Designing a nanobody against a Janthinobacterium acetyltransferase

Our target is UDP-4-amino-4,6-dideoxy-N-acetyl-beta-L-altrosamine N-acetyltransferase, from an unclassified Janthinobacterium. Our binder is a nanobody, and both chains are numbered sequentially.

The target sequence: MPSFADYSLRRIKASDRDLLRTWRNKDNIRENMYTDHIIGELEHNKWFEKALLDTVNHYFVFEYQERPVGFVSFTKVNVLDRRSDWAFYLGETDVPKGSGSAMEYFALVQAFEVLNFRKLCCEVFSFNQLVVNLHKKFGFQQEGLFKQHMKKSESFQDVVALALFDTEWVASKNTLFNRCFR

The starting nanobody: QVQLVESGGGLVQAGGSLRLSCAASERILSRGVAGWFRQAPGKEREFVAAISRYPDETDYADSVKGRFTISRDNNKNTISLQMNSLKPEDTAVYYCAATNMYIPLGAESLYYHWGQGTQVTVSS

Predicted complex (target, then binder):
């Protein structure tokens, strides 16, 4: 298991622009996202400049020993309901085993303890069993199934809606820490 | 475990200066937020200063602004607190603290790693 101290989560910064586009365009990342086309430089730069200035949504880079390795976002933030959607991915493969779980742990601390969200939601293609199972291990529960919701390749794919509440996080975070870190 | 070790405390006359240093057993002081808290006898621990890796920000308690300067040396894996124009009310145990998360700089409960503290005494 990796050490908690080897990882960090920081806000995106201007120097991340090209790296985030490179990551997002990798086949294994793109195939698991709603947007599947190759993202051009102009399209990405418009999104990135908006993300840098966004005071409602939150965008982070996950690092291993100060090297960028992943991306975490909180979007569709509803301030009054203290609810947010989130998404994540590892952009690098040369990371310790368990880095995906480490990233989820850091993201949940950020969501529930720093950003003070009450409810955290995500939508995951049903075929992405690795991510669905990972979220369930962290206590996410399925709230819905959107049948044949989005076209991928030549067929329409189911989407699983998952959610986790702050009270469930507080109850389980110590156990999850011990499962993620040595 | 991450261990933080403060040094540079001591006795100084009012108006004098001290420089505190904090070293970490692992590279934690360059991975998030690091800072200084202090506790005078019979009082609650209070925020003094902090520095964030990104955005590159510093923050100070109002009572120390203009007199104290926090700095970070990533090569040495240390942070320092330069304390000038010291007053008797600055007398306290000073603690180094750190987190590898992006947090509000004064949010004491979100600092996961703490040092043992170093005594600073400012005489009249």
């Amino acid at each position: 298991m990796p050490s908690f101290a080897d990882y960090s989560l920081r806000r995106i910064k201007a120097s991340d622009r090209d790296l985030l586009r490179t990551w997002r365009n990798k086949d294994n990342i793109r195939e698991n996202m709603y947007t599947d086309h190759i993202i051009g430089e102009l399209e990405h730069n418009k999104w990135f400049e908006k993300a840098l200035l966004d005071t409602v949504n939150h965008y982070f880079v996950f690092e291993y020993q100060e090297r960028p390795v992943g991306f975490v976002s909180f979007t569709k933030v509803n301030v009054l309901d203290r609810r947010s959607d989130w998404a994540f991915y590892l952009g690098e493969t040369d990371v310790p085993k368990g880095s995906g779980s480490a990233m989820e742990y850091f993201a949940l601390v950020q969501a529930f303890e720093v950003l003070n969200f009450r409810k955290l939601c995500c939508e995951v293609f049903s075929f992405n069993q690795l991510v669905v199972n990972l979220h369930k291990k962290f206590g996410f529960q399925q709230e819905g199934l959107f049948k044949q919701h989005m076209k991928k390749s030549e067929s329409f794919q189911d989407v699983v809606a998952l959610a986790l509440f702050d009270t469930e996080w507080v109850a389980s975070k110590n156990t999850l820490f011990n499962r993620c870190f040595r | 475990q991450v261990q933080l070790v403060e040094s540079g405390g001591g006795l100084v006359q009012a108006g004098g200066s001290l420089r505190l240093s904090c070293a970490a057993s692992e590279r934690i002081l360059s991975r998030g937020v690091a800072g200084w808290f202090r506790q005078a006898p019979g009082k609650e621990r209070e925020f003094v200063a902090a520095i964030s890796r990104y955005p590159d920000e510093t923050d100070y308690a109002d009572s120390v602004k203009g007199r104290f300067t926090i700095s970070r040396d990533n090569n040495k894996n240390t942070i320092s607190l330069q304390m000038n124009s010291l007053k008797p009310e600055d007398t306290a145990v000073y603690y180094c603290a750190a987190t590898n998360m992006y947090i509000p700089l004064g949010a004491e409960s979100l600092y996961y790693h703490w040092g043992q503290g170093t005594q600073v005494t400012v005489s009249s």

The site centres on a target strand running from Tyr7 to Arg11. The nanobody's CDR3 lies along it and reaches a helical patch including Phe4, Phe106, Val109 and Val114. CDR1 faces the target's acidic Asp6 and Glu66, while CDR2 faces Arg10, Arg11, Lys13 and Glu63.

Nothing here is measured; every structure and effect is a prediction. Each variant is built on, and compared with, the best design so far, which we call the parent. Substitutions are always in the nanobody.

Variant 1. With tryptophan in place of Tyr102 and tyrosine in place of Leu110, both in CDR3, predicted binding is worse than the parent's. Trp102 keeps the backbone hydrogen bonds to the target's Leu9 and Gln110 but loses contact with Phe60. Tyr110 adds a hydrogen bond to the target's Glu113 backbone. Either larger ring may fit poorly, and we keep neither.

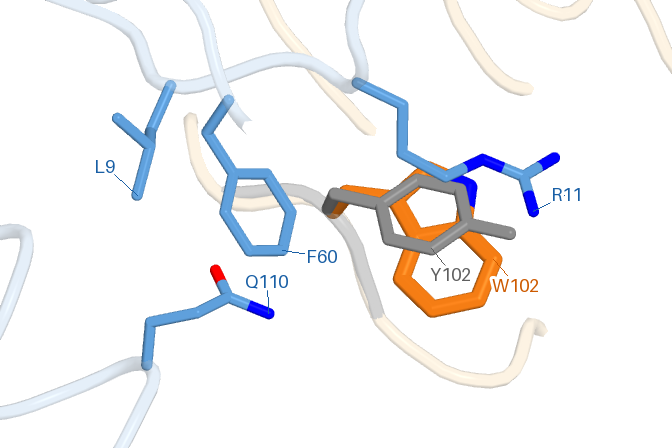
Tryptophan in place of Tyr102 near target Leu9, Arg11, Phe60 and Gln110, with the old side chain gray, the new one orange and target residues blue. Here and below, any dashes link polar atoms that lie close in one sampled model; the text goes by what most predictions agree on, which may be fewer bonds.

Variant 2. Here's what lysine in place of Arg27, glutamine in place of Arg31 and lysine in place of Tyr102 do: they sharply lower predicted affinity. No reliable bound structure emerges, so we can only infer why. Glutamine cannot make Arg31's salt bridges to the target's Asp6 and Glu66, and Lys102 would bring positive charge toward its Arg11.

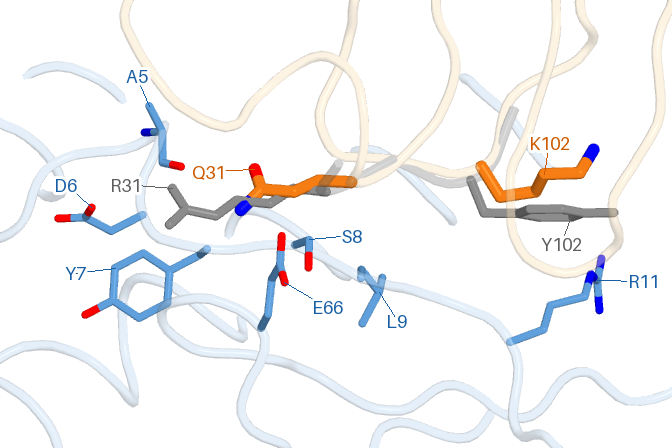
Glutamine in place of Arg31 and lysine in place of Tyr102, with target Asp6, Arg11 and Glu66.

Variant 3. Swapped into the parent, valine in place of Tyr102 leaves predicted binding about the same. The backbone hydrogen bonds survive, and valine trades the target's Phe60 for Arg10 while still touching Arg11. The ring appears dispensable, but with no clear gain, the parent stays.

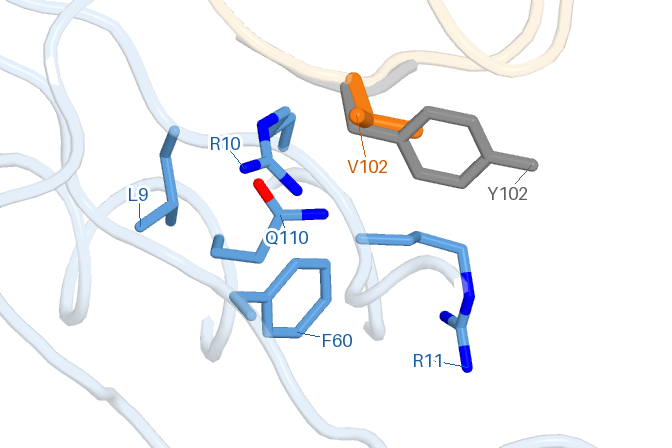
Valine in place of Tyr102, with target Leu9, Arg10, Arg11, Phe60 and Gln110.

Variant 4. Glutamine in place of Asn100, in CDR3, is predicted to be an affinity-enhancing change. It preserves the hydrogen bonds to the target backbone at Phe4, Tyr7 and Leu9, and now also rests against Tyr7. The nanobody's His113 gains contact with Phe4. An extra methylene probably lets the same amide chemistry fit more snugly. This becomes the parent.

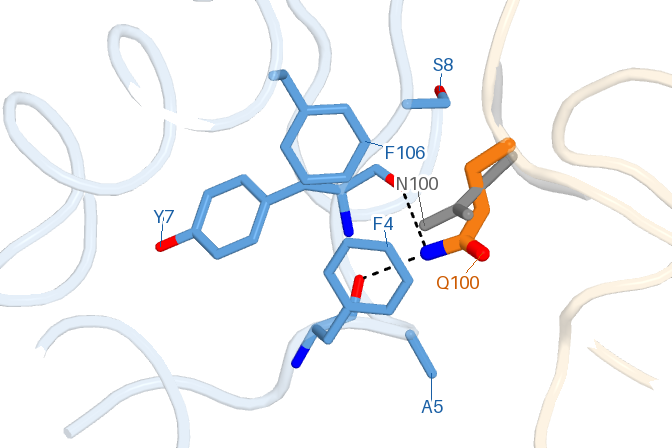
Glutamine in place of Asn100, with target Phe4, Tyr7, Ser8 and Phe106.

Variant 5. With aspartate in place of Ser30 and glutamate in place of Tyr54, modelled binding is weaker than the parent's. In CDR1, a hydrogen bond to the target's Glu66 gives way to two negative charges side by side. In CDR2, Glu54 gains a salt bridge to the target's Lys13 but leaves Arg11. Repulsion and lost ring contact plausibly outweigh that bridge.

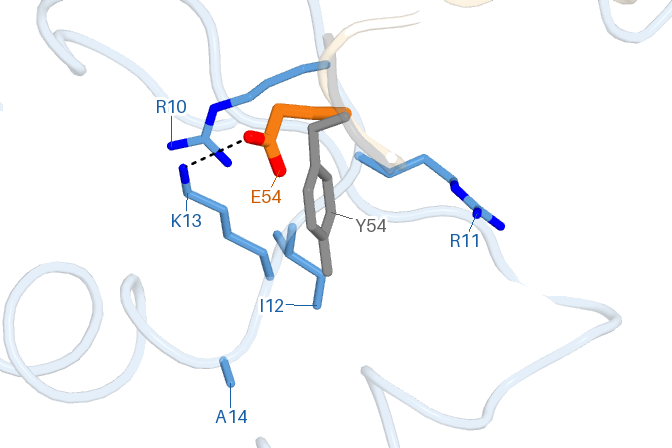
Glutamate in place of Tyr54, with target Arg10, Arg11 and Lys13.

Variant 6. What do glycine in place of Ser30, methionine in place of Leu110 and leucine in place of Tyr112 do? They keep predicted affinity roughly unchanged. Gly30 gives up the hydrogen bond to the target's Glu66. Met110 holds its Val114 but not Glu113, and Leu112 holds Phe4 but not Val109. Those lost contacts seem to be minor ones. The parent stays.

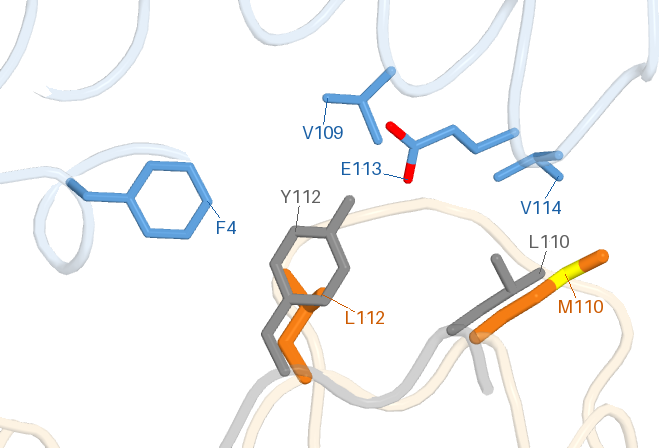
Methionine in place of Leu110 and leucine in place of Tyr112, with target Phe4, Val109, Glu113 and Val114.

Variant 7. Swapped in together, threonine in place of Arg31, tyrosine in place of Arg53 and alanine in place of Leu110 severely impair predicted binding. The arginines' salt bridges to the target's Asp6, Glu66 and Glu63 vanish, Tyr53 finds no lasting partner, and Ala110 only grazes Val114. Lost charge pairing is a likely cause, though we cannot divide the blame.

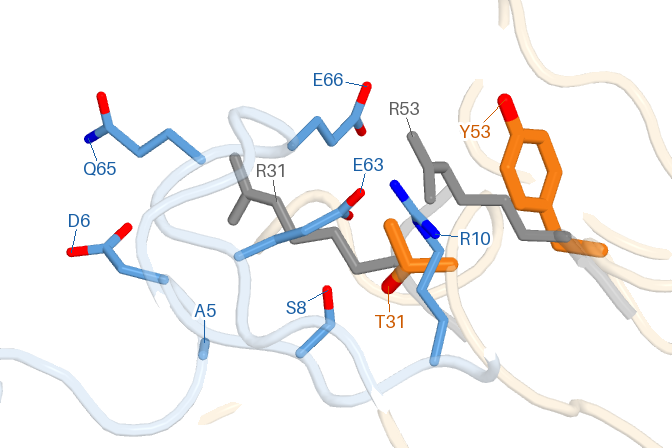
Threonine in place of Arg31 and tyrosine in place of Arg53, with target Asp6, Glu63 and Glu66.

Variant 8. Combining glutamate in place of Ser30, valine in place of Ile103 and tryptophan in place of Tyr112 is predicted to reduce affinity. Again an acid replaces the hydrogen bond to the target's Glu66, and the shorter Val103 all but loses Val114. Trp112 additionally reaches the target's Phe106, but any benefit appears to be outweighed.

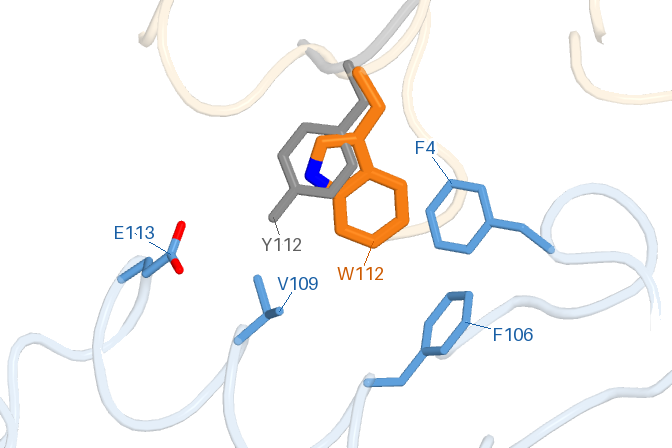
Tryptophan in place of Tyr112, with target Phe4, Phe106 and Val109.

Variant 9. With tryptophan in place of Tyr54, computed binding is on par with the parent's. The larger ring still lies against the target's Arg11 and Lys13, adds Arg10, and hydrogen-bonds to the Arg11 backbone. More contact does not guarantee a better design, and we keep tyrosine.

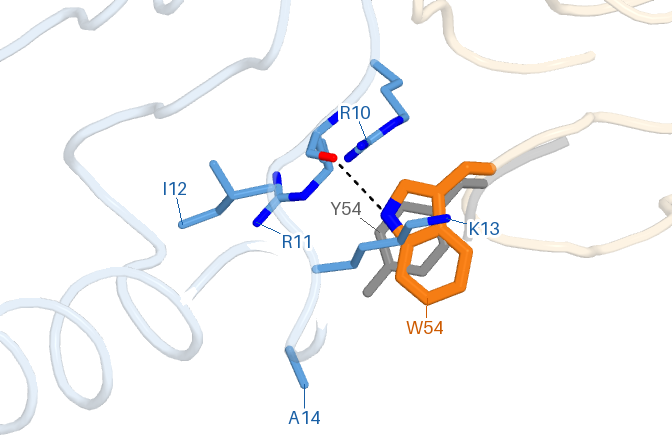
Tryptophan in place of Tyr54, with target Arg10, Arg11 and Lys13.

Variant 10. Here's what lysine in place of Arg53, glutamine in place of Tyr54 and phenylalanine in place of Leu110 do: they lower predicted affinity. Lys53 keeps the salt bridge to the target's Glu63, and Phe110 keeps leucine's partners. Gln54 touches Lys13 but loses Arg11. The missing ring may matter, though it is not tested alone.

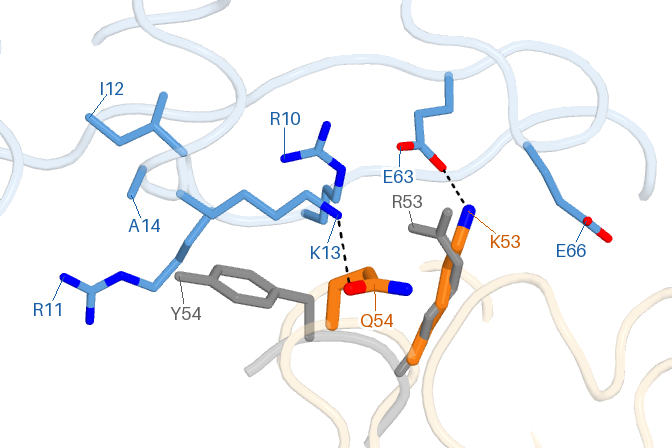
Lysine in place of Arg53 and glutamine in place of Tyr54, with target Arg11, Lys13 and Glu63.

Variant 11. Swapped into the parent, tryptophan in place of Ser30 and lysine in place of Tyr112 do not appreciably alter predicted binding. Trp30 leans on the target's Glu66 without serine's hydrogen bond. Lys112 loses Val109 but still meets Phe4, presumably through its hydrocarbon stem. Both positions look tolerant, and the parent stays.

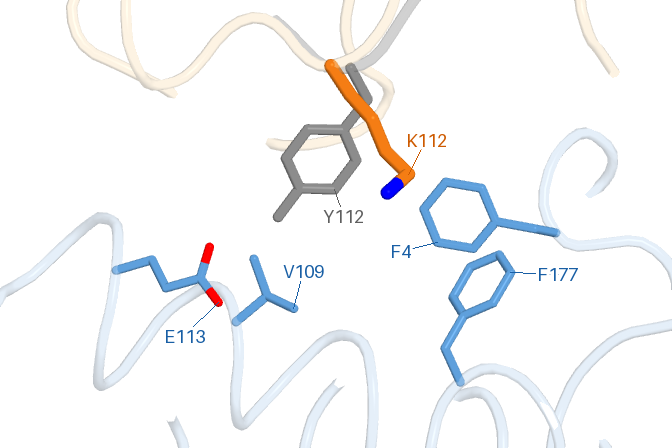
Lysine in place of Tyr112, with target Phe4 and Val109.

Variant 12. Glutamate in place of Asp56, together with phenylalanine in place of Tyr112, is predicted to enhance affinity. Position 56, in CDR2, has no persistent target contact either way, and Phe112 touches Phe4 and Val109 as tyrosine does. Elsewhere, Tyr54 gains a hydrogen bond to the target's Ile12 backbone, while Tyr102 loses Phe60. Dropping a hydroxyl may suit a hydrophobic patch, but the contacts give no clear explanation. We carry both substitutions forward.

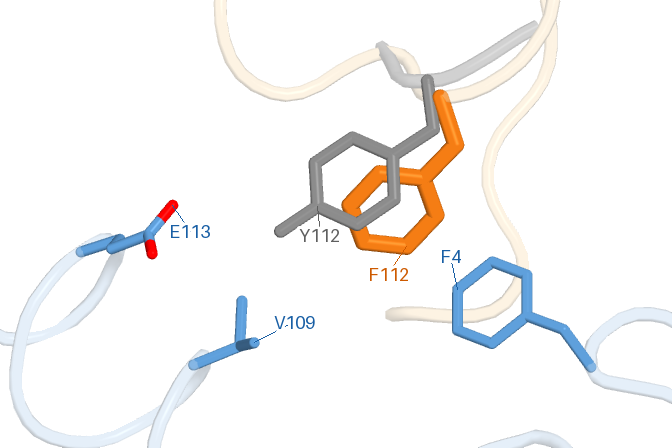
Phenylalanine in place of Tyr112, with target Phe4, Val109 and Glu113.

Variant 13. With phenylalanine in place of Arg31, predicted binding is worse than the parent's. The ring touches the target's Ser8 and Glu66, but the salt bridges to Asp6 and Glu66 and the hydrogen bond to the Ala5 backbone disappear. This lone substitution is our clearest evidence that the acidic patch favors arginine's charge and hydrogen bonding.

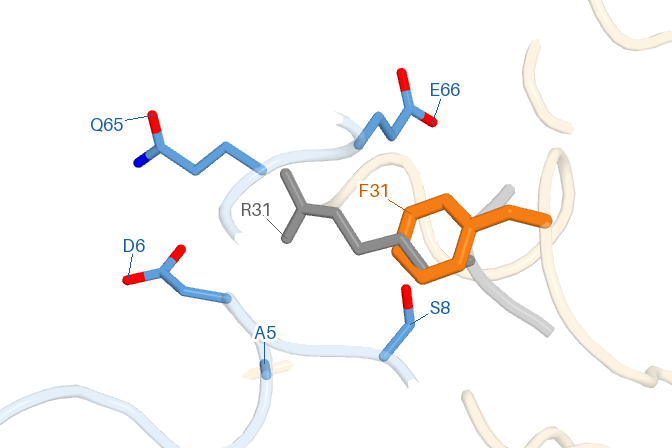
Phenylalanine in place of Arg31, with target Ala5, Asp6, Ser8 and Glu66.

Variant 14. What do histidine in place of Arg53, leucine in place of Gln100 and isoleucine in place of Phe112 do? They greatly lower predicted affinity, and the complex cannot be modelled with confidence. Leucine has no amide to offer the target's backbone, and mostly neutral histidine is a poor partner for Glu63. Isoleucine also removes the ring beside the target's Phe4. These explanations remain guesses.

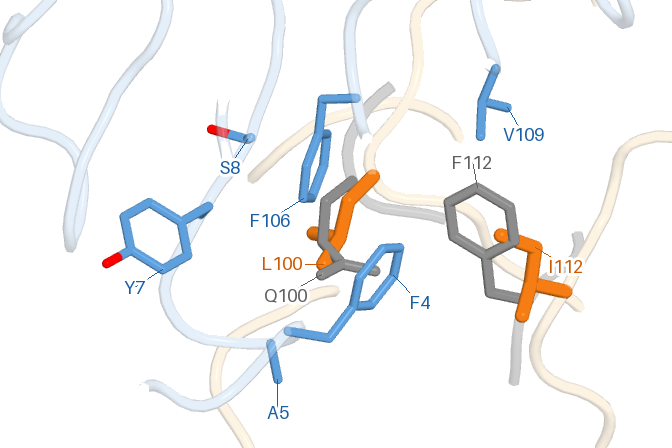
Leucine in place of Gln100 and isoleucine in place of Phe112, with target Phe4, Tyr7, Phe106 and Val109.

Variant 15. Swapped in together, valine in place of Thr99, leucine in place of Met101 and valine in place of Tyr102 boost predicted binding. Position 99 stays off the interface. Leu101 keeps the target's Phe106 and Val109 and exchanges Gln110 for Leu9, a more hydrophobic set of neighbours. Val102 loses its backbone pairing with Leu9 but gains Arg10, Phe60 and a backbone hydrogen bond to Gln110. Valine there makes little difference alone in variant 3, so the gain may come from its companions or from the combination. We keep all three.

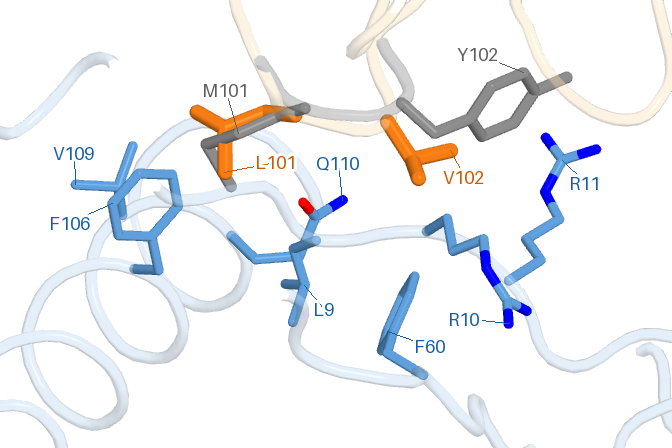
Leucine in place of Met101 and valine in place of Tyr102, with target Leu9, Arg11, Phe60, Phe106 and Val109.

That last variant is our best design, carrying Glu56, Val99, Gln100, Leu101, Val102 and Phe112. It is predicted to bind far better than the starting nanobody, and its interface is modelled with confidence.

The final sequence: QVQLVESGGGLVQAGGSLRLSCAASERILSRGVAGWFRQAPGKEREFVAAISRYPEETDYADSVKGRFTISRDNNKNTISLQMNSLKPEDTAVYYCAAVQLVIPLGAESLYFHWGQGTQVTVSS

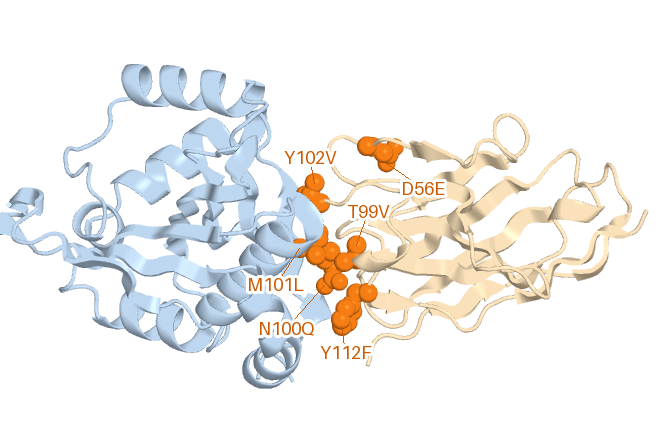
The final complex, with the target pale blue, the nanobody pale orange and side chains that differ from the start as orange spheres.

So what does this target want? The predictions favor a CDR3 anchored along its strand, with glutamine at nanobody position 100 hydrogen-bonding to the target backbone. Around that anchor they favor hydrophobic side chains: leucine at 101 against the target's Leu9, Phe106 and Val109, compact valine at 102, isoleucine at 103 and leucine at 110 against Val114, and phenylalanine at the fairly tolerant 112 against Phe4.

In the other loops, they favor arginine at 31 facing the target's Glu66, arginine at 53 facing Glu63, and an aromatic ring at 54 beside Lys13. They disfavor removing either arginine, stripping the amide from 100, placing an acid at 30, or putting a ring or alanine at 110. Of those warnings, only the one about Arg31 rests on a substitution tested alone.